Client: A lone tryptophan sits in the binding site of this target, a Mop domain-containing protein from Pseudomonadota.

The target sequence is: MKTSARNVFSGKVSALTAGAINTEVEITTDGGDKLVAIVTQASVRELGLALGKEAFALVKAPWVILMADDGEVRFSARNQLKGTVQKTSRGAINTDVVLALAGGTQVHAVVTNEAVTELGLKEGSPATALIKASHVVLGVPA

The starting minibinder, 80 residues long, is: SKEEEALNTEEDLLTIMEIAEEYVGDEKKARKKAMKILSKRQARRAKKKGMSKKEAAKKMAAIKANIKVVVEKVAEDADQ

A model of the two together, with the target as the first chain:
Amino acid sequence: MKTSARNVFSGKVSALTAGAINTEVEITTDGGDKLVAIVTQASVRELGLALGKEAFALVKAPWVILMADDGEVRFSARNQLKGTVQKTSRGAINTDVVLALAGGTQVHAVVTNEAVTELGLKEGSPATALIKASHVVLGVPA
Amino acid sequence: SKEEEALNTEEDLLTIMEIAEEYVGDEKKARKKAMKILSKRQARRAKKKGMSKKEAAKKMAAIKANIKVVVEKVAEDADQ
């Protein structure tokens, strides 16, 4: 899998919660990591999403927000994924950060070099990835 | 294999995302280009593996669904 700017997570639909115009879809990876997407009801029908259906979640690395893990702040983002910084790759103005989750999932984020410094992000640091459910794109096996 | 199918799906989804972003503002063109590229790609896969007509049609239907959903999502995100 080659993506420097995008995350692709594979798993199975573990929950669907229908709203008025959208549906919240939870994907659980083989390792037990969970990601929630908000999709239209039309997309649920088009992709055939149902409990147990294999699905893929795509998230752009720049849309992943990282924070230092202090555990006390509540956020509206539906995905608050605690992990450990596995790798940082510093570029000219941005740093690519790889966060390892408990289930083995690697989350890629692109943050400014200033943010890396301010948050103290380095290999071994605890951190939390915040991902809005509306920023998760779903697909199915082809 | 299951691993190979997953890699193919990931490659296809990334391709669709790239095309949708390139043609943001013109969903019809984005879908047409994605369909052209992915139908060729899938036809090569089907021929190489000796895939049945039924299986090939099923995979093409999944590709079409992915194209529609991803292109629409990228367009919606750009509108916000």

How do they meet?

Consultant: Binder helix 1 lies across target Val8 and Phe56, while helix 3 follows the target's C-terminal strand and reaches that tryptophan, Trp63. All structures and outcomes here come from a prediction model and its scoring of the interface, not from experiments. Mutations are always in the binder, and each mutant is compared with the current lead, initially the starting design.

Client: Take p.Leu13Met with p.Glu76Arg. Leu13 rests on target Phe56 and Gly139, while Glu76 has no steady partner.

Consultant: Predicted affinity is far lower, and the binder cannot be placed with confidence. Flexible methionine may fit less well than branched leucine, but the charge reversal could also matter.

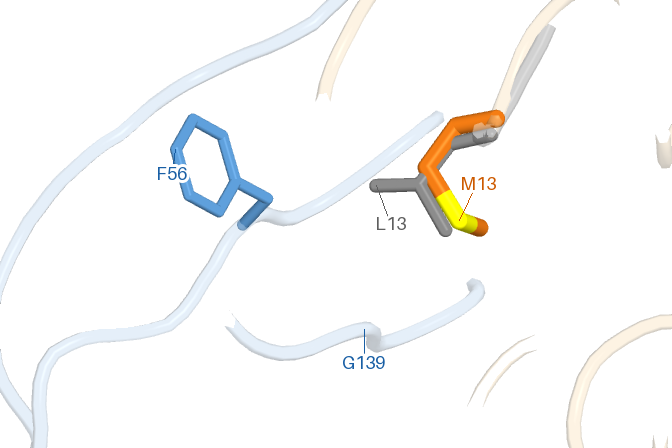
Here p.Leu13Met is overlaid on the lead's pose by target Phe56 and Gly139, with the old side chain gray, the new one orange and target residues blue. These views use one predicted model apiece and draw its polar contacts as dashes; the text goes by what most predictions agree on, which may be fewer bonds.

Client: What about p.Glu10Met, p.Glu21Val, p.Ile63Met and p.Val69Ala? On the target, Glu10 touches Val8 and Phe56, Glu21 forms salt bridges with Arg6 and Lys60, Ile63 meets Ala142, and Val69 sits against Ser43, Glu46 and Leu47.

Consultant: These are predicted to destabilize the complex greatly, leaving no reliable pose. Valine cannot form salt bridges and alanine fills less space, so either loss could contribute.

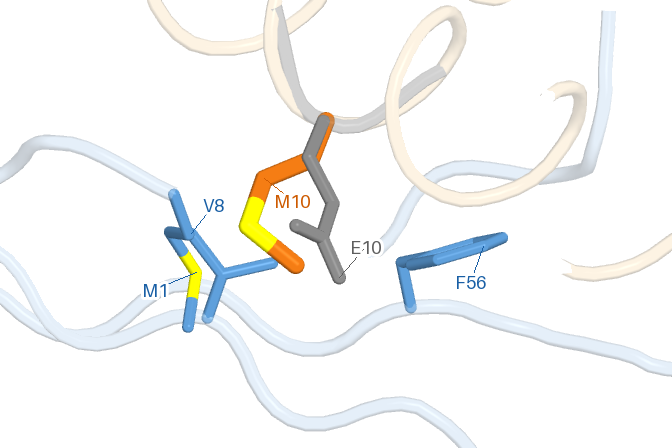
The p.Glu10Met mutation is overlaid on the lead's pose near target Met1, Val8 and Phe56.

Client: And p.Glu10Phe, p.Leu14Ala and p.Asn66Asp? Glu10 lies on target Val8 and Phe56, and Leu14 on target Arg6 and Val8. Asn66 touches target Gly139 and hydrogen-bonds to the backbone of target Val140.

Consultant: This is a much poorer predicted binder, with no dependable placement. Aspartate lacks asparagine's hydrogen-bond donor and alanine lacks leucine's reach, both plausible costs.

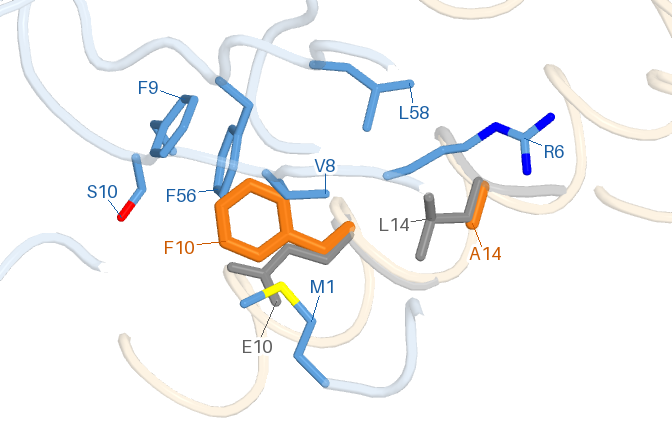
Both p.Glu10Phe and p.Leu14Ala are overlaid on the lead's pose near target Arg6, Val8, Phe56 and Leu58.

Client: Consider p.Ala6Ser, p.Glu10Asp and p.Lys59Met. Ala6 touches target Phe56, Glu10 meets that ring and target Val8, and Lys59 hydrogen-bonds to the backbone of target Ala142.

Consultant: The modelled interface deteriorates. The new residues keep the same neighbours, but Met59 merely rests against target Ala142. The missing hydrogen bond is a possible cause.

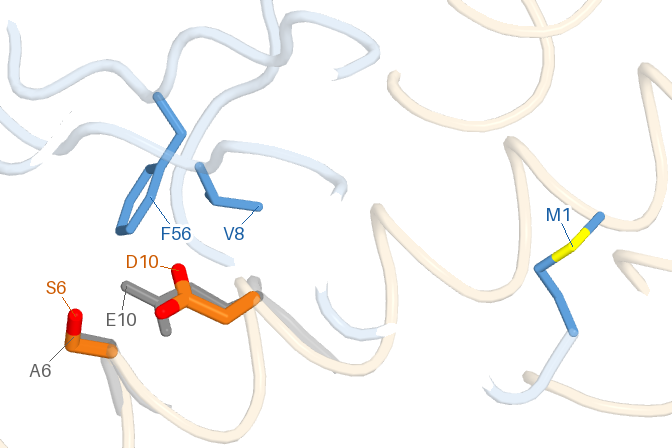
Target Met1, Val8 and Phe56 appear with p.Glu10Asp and p.Ala6Ser.

Client: How do p.Ile63Val, p.Asn66Ile and p.Lys73Pro fare? Ile63 contacts target Ala142, and Asn66 bonds to target Val140. Lys73 lies on target Val137 and bonds to the backbone of target Ser134.

Consultant: The mutant is far inferior by the score, and its position is uncertain. Neither isoleucine nor proline has a side chain for those hydrogen bonds, and proline probably distorts helix 3.

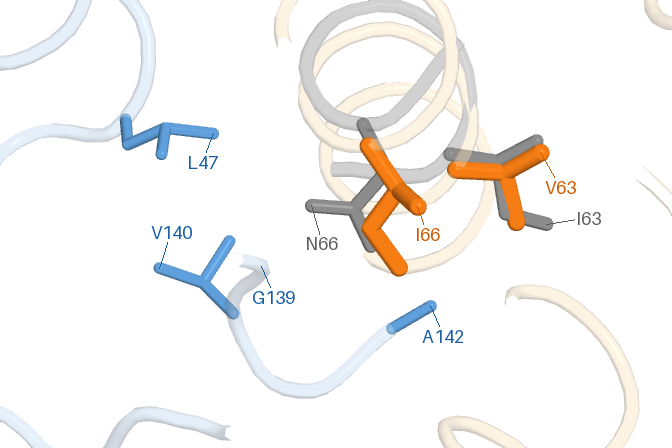
Overlaid on the lead's pose, p.Asn66Ile and p.Ile63Val appear with target Leu47, Gly139, Val140 and Ala142.

Client: What of p.Glu10Lys, p.Leu14Ala and p.Val71Ile? Glu10 covers target Val8 and Phe56, Leu14 covers target Arg6 and Val8, and Val71 makes no consistent contact.

Consultant: Predicted affinity is lower. Lys10 keeps the same partners, but Ala14 only grazes target Arg6 and Leu58, and binder Asn66 slips off target Gly139. Thinner packing at position 14 seems a likely contributor.

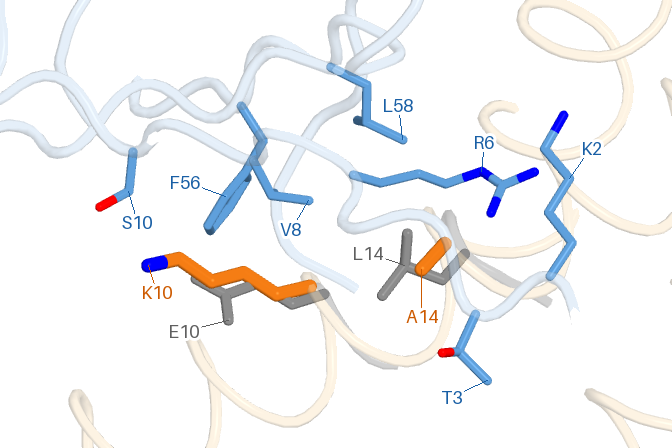
Target residues including Arg6, Val8, Phe56 and Leu58 are drawn with p.Glu10Lys and p.Leu14Ala.

Client: Take p.Glu5Arg with p.Lys73His. Glu5 has no steady partner, while Lys73 engages target Ser134 and Val137.

Consultant: The pair is predicted to stabilize the complex, and this mutant becomes the current lead. Arg5 now lies against target Pro141 and Ala142, while His73 preserves lysine's hydrogen bond and packing. Added contact with the target's tail may explain the gain, though neither mutation is tested alone.

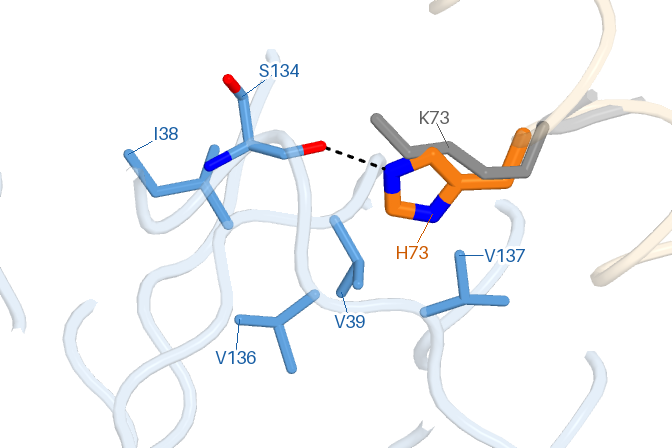
The p.Lys73His mutation is shown with target Ile38, Val39, Ser134, Val136 and Val137.

Client: And p.Leu7Arg, p.Ala62Val and p.Asp79Asn? Of these, only Ala62 consistently touches the target, at Ala142.

Consultant: This mutant is superior by the score, so all three carry forward. Val62 still meets target Ala142, perhaps more snugly. Arg7 and Asn79 find no regular partner, although indirect effects remain possible.

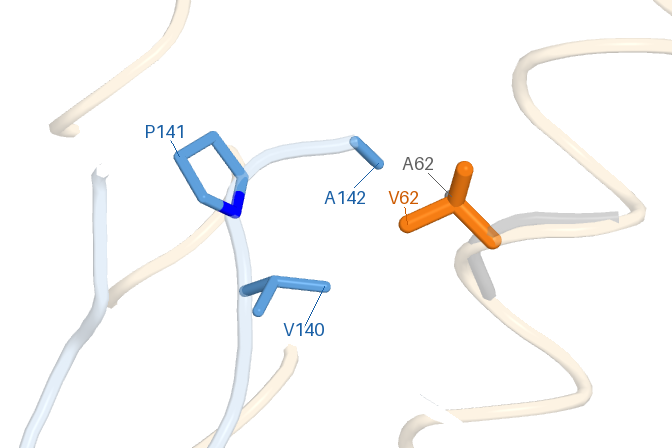
Target Val140, Pro141 and Ala142 are drawn beside p.Ala62Val.

Client: What about p.Leu13Glu, p.Ile63Gly, p.Asn66Asp and p.Asp77Ile? On the target, Leu13 now covers Phe56, Leu58 and Gly139, Ile63 meets Ala142, Asn66 bonds to Val140, and Asp77 touches Trp63.

Consultant: Predicted affinity is much lower, and no trustworthy pose emerges. A charge on the nonpolar patch, a helix-loosening glycine and a lost donor could each hurt, masking whatever Ile77 does.

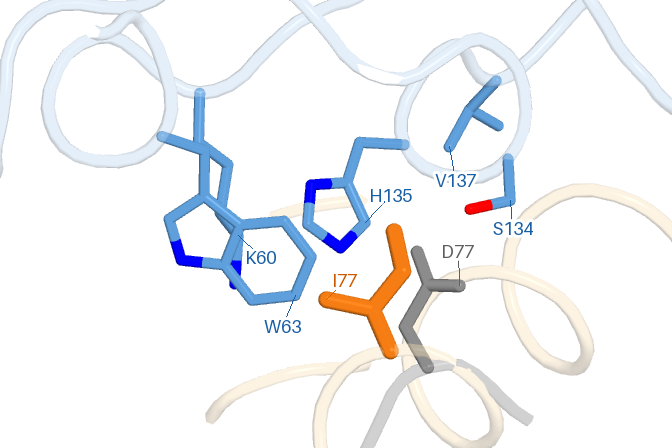
The p.Asp77Ile mutation is overlaid on the lead's pose near target Lys60, Trp63, Ser134, His135 and Val137.

Client: Consider p.Lys2Phe, p.Leu14Val, p.Lys68Arg and p.Glu76Leu. Lys2 has no regular contact, Leu14 meets target Arg6 and Val8, Lys68 pairs with target Glu46, and Glu76 brushes target Thr40.

Consultant: It is a poorer predicted binder. Arg68 keeps the salt bridge, and Phe2 and Leu76 add no contact. Val14 loses target Val8, and binder Asp77 leaves target Trp63. As with alanine, a shorter residue at 14 may underfill the site.

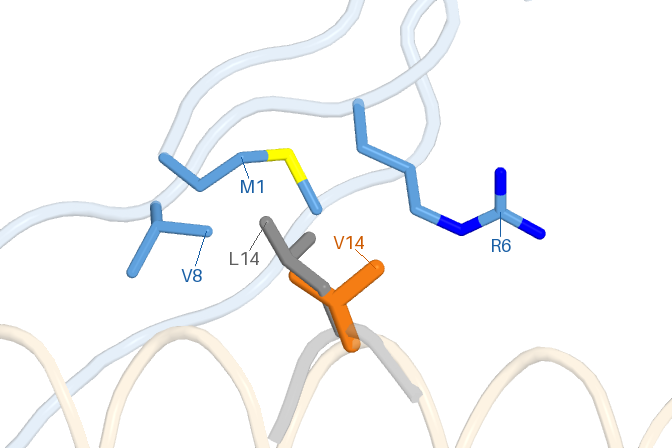
Target Met1, Arg6 and Val8 appear with p.Leu14Val.

Client: How do p.Lys59Val, p.Ala65Trp, p.Asn66Phe and p.Val70Phe fare? Lys59 and Asn66 bond to the target backbone at Ala142 and Val140, Ala65 touches target Glu46, and Val70 touches target Val137.

Consultant: They are predicted to destabilize the complex severely, with no convincing placement. Both hydrogen-bonding side chains are gone, and the added rings probably crowd helix 3 against the target.

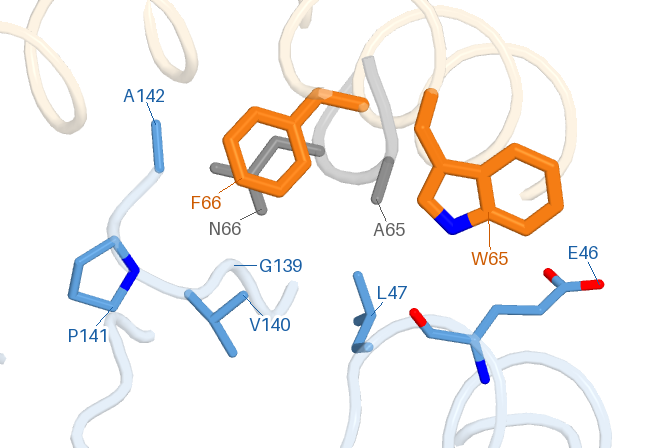
Both p.Asn66Phe and p.Ala65Trp are shown with target Glu46, Leu47 and Gly139 through Ala142.

Client: What of p.Lys2Arg, p.Glu18Met, p.Val70Ile and p.Asp77Ile? Lys2 is unpartnered, Glu18 skims target Met1 and Arg6, Val70 meets target Val137, and Asp77 meets target Trp63.

Consultant: The modelled interface improves, making this the current lead. Arg2 forms a salt bridge with target Glu54, and Ile77 lies against target Trp63 and His135. Ile70 stays on target Val137, and Met18 only skims target Arg6. Binder Met17 also reaches the tryptophan, though Arg5 and Ala65 lose their packing on target Ala142 and Glu46, respectively. The new charge pair and nonpolar cover for the tryptophan ring may share the credit.

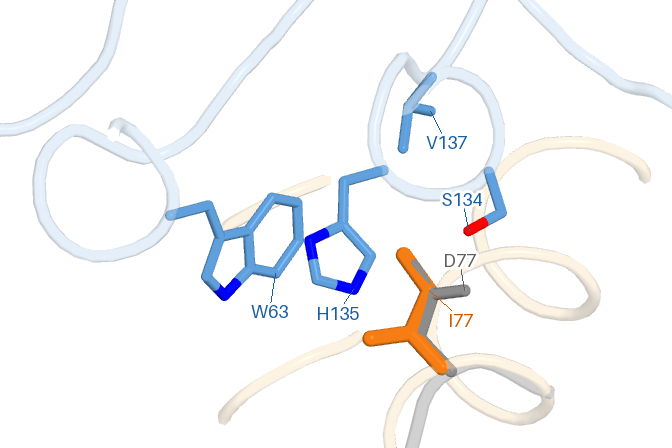
Target Trp63, Ser134, His135 and Val137 are drawn around p.Asp77Ile.

Client: Take p.Ala6Gly, p.Asn66Val, p.Ile70Tyr and p.Glu76Arg. Ala6 grazes target Phe56, Asn66 bonds to target Val140, Ile70 rests on target Val137, and Glu76 brushes target Thr40.

Consultant: By the score this is far inferior, and the pose is unresolved. Valine cannot replace asparagine's hydrogen bond, and tyrosine, like phenylalanine, may be too bulky at 70.

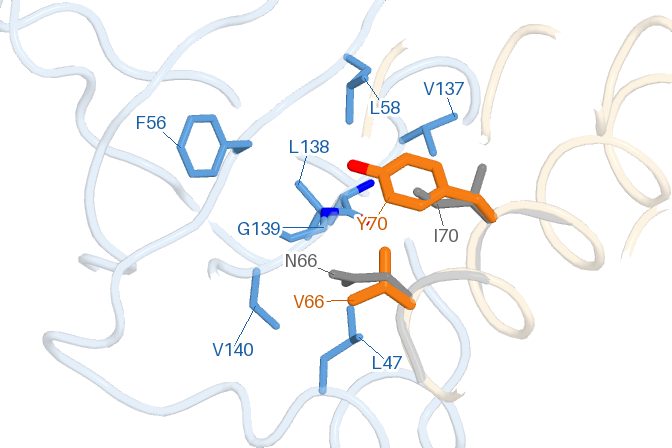
Overlaid on the lead's pose, p.Ile70Tyr and p.Asn66Val appear with target Leu47, Phe56, Leu58 and Val137 through Val140.

Client: And p.Ala6Glu with p.Ile70Val? Ala6 is just within reach of target Phe56, and Ile70 sits on target Val137.

Consultant: Predicted affinity is essentially unchanged, so the current lead stays. Glu6 contacts target Phe56 but approaches the like charge of target Glu54. Val70 retains target Val137, and binder Arg5 regains target Ala142. Either valine or isoleucine seems acceptable at 70, unless opposing effects cancel.

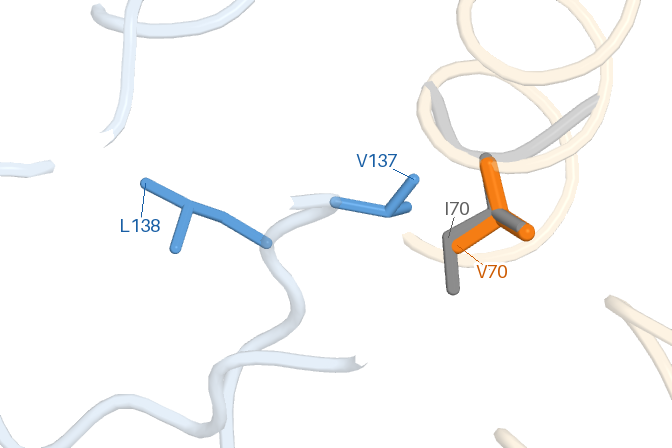
The p.Ile70Val mutation is shown beside target Val137 and Leu138.

Client: Consider p.Arg5Val with p.His73Tyr. Arg5 now pairs with target Glu54 and touches target Pro141, while His73 engages target Ser134 and Val137.

Consultant: The modelled interface deteriorates sharply. Val5 loses the salt bridge and scarcely reaches target Pro141. Tyr73 keeps histidine's contacts and adds target Trp63, but binder Met17, Lys68 and Ile70 lose target Trp63, Glu46 and Val137, respectively. The larger ring may shift the binder, though losing arginine could matter as much.

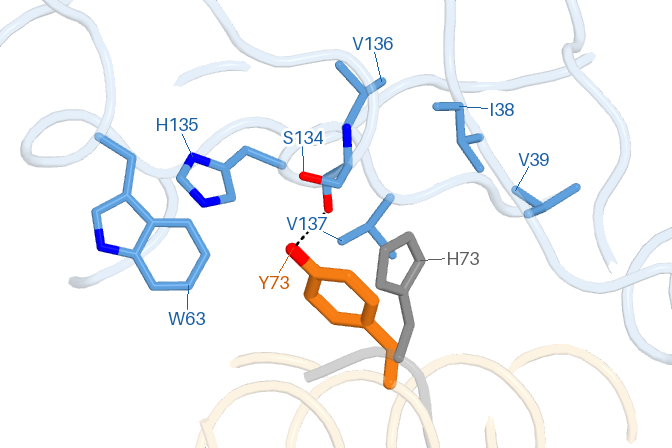
Target Ile38, Val39, Trp63 and Ser134 through Val137 appear with p.His73Tyr.

Client: What about p.Glu10Phe, p.Lys59Ala, p.Ala65Arg and p.Asn66Leu? Glu10 touches target Val8, Ala65 grazes target Glu46 and Leu47, and Lys59 and Asn66 bond to target Ala142 and Val140.

Consultant: The result is a poorer predicted binder. Phe10 spreads over target Val8, Ser10 and Phe56, and Arg65 bonds to the backbone of target Glu46. Ala59 and Leu66 still touch the target's C-terminal stretch but without hydrogen bonds, and binder Arg2 loses target Glu54. The added contacts apparently fail to repay those polar losses.

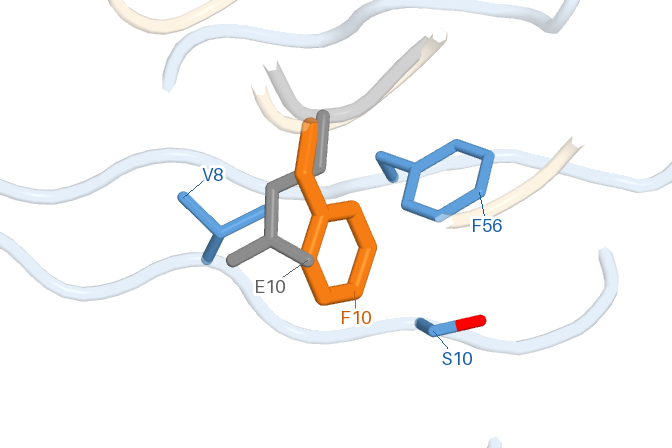
The p.Glu10Phe mutation is shown with target Val8, Ser10 and Phe56.

Client: How do p.Arg2Asp, p.Leu13Phe, p.Met18Glu and p.Ile70Leu fare? On the target, Arg2 pairs with Glu54, Leu13 covers Phe56, Leu58 and Gly139, Met18 skims Arg6, and Ile70 meets Val137.

Consultant: Predicted affinity is far lower. Asp2 loses the salt bridge, Phe13 and Leu70 keep the same neighbours, and Glu18 stays peripheral. Charge reversal and a poorer fit are plausible causes, but the contacts alone hardly explain so large a drop.

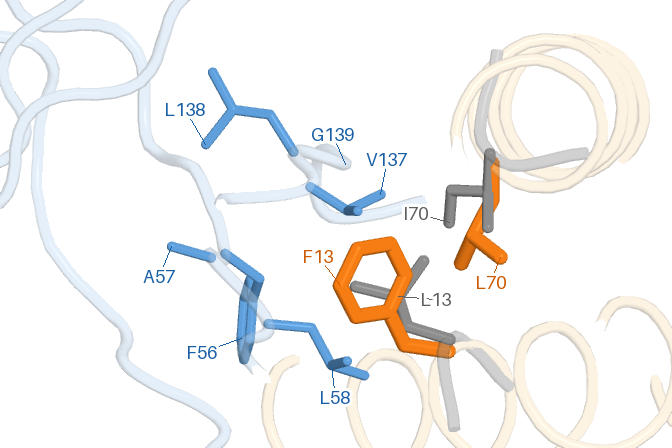
Both p.Leu13Phe and p.Ile70Leu appear with target Phe56 through Leu58 and Val137 through Gly139.

Client: Which design ranks highest overall?

Consultant: The current lead, carrying p.Lys2Arg, p.Glu5Arg, p.Leu7Arg, p.Glu18Met, p.Ala62Val, p.Val70Ile, p.Lys73His, p.Asp77Ile and p.Asp79Asn. It is far superior to the start by the score, and its interface is confidently predicted.

Its sequence is: SREERARNTEEDLLTIMMIAEEYVGDEKKARKKAMKILSKRQARRAKKKGMSKKEAAKKMAVIKANIKVIVEHVAEIANQ

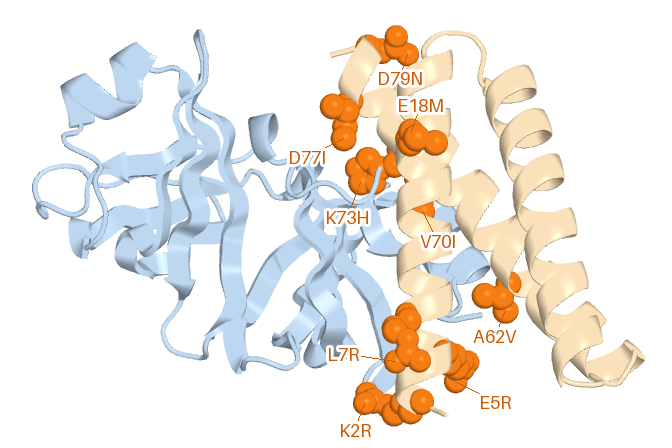
The whole complex shows the target in pale blue and the binder in pale orange, with side chains that differ from the start as orange spheres.

Client: So what does this target want from a binder?

Consultant: On helix 1, the predictions favor a nonpolar centre flanked by charge pairs. Leu13 covers target Phe56 and Leu58, Leu14 meets target Arg6 and Val8, and Met17 reaches target Trp63 and Val137. Arginines at 2 and 5 pair with target Glu54, and Glu21 with target Arg6 and Lys60.

They also favor side chains that hydrogen-bond to the target's backbone: binder Thr9 and Lys59 to Ala142, Asn66 to Val140, and His73 to Ser134. Around these, helix 3 suits compact branched residues, with Val62 and Ile63 on target Ala142, Val69 on target Leu47, isoleucine or valine at 70, and Ile77 on target Trp63. Lys68 adds a salt bridge with target Glu46.

Because every mutant combines mutations, individual preferences remain inferences. Still, the predictions argue against replacing Leu13, Lys59 or Asn66, shortening Leu14, removing the arginines at 2 and 5, placing an aromatic ring at 70, or putting proline into helix 3.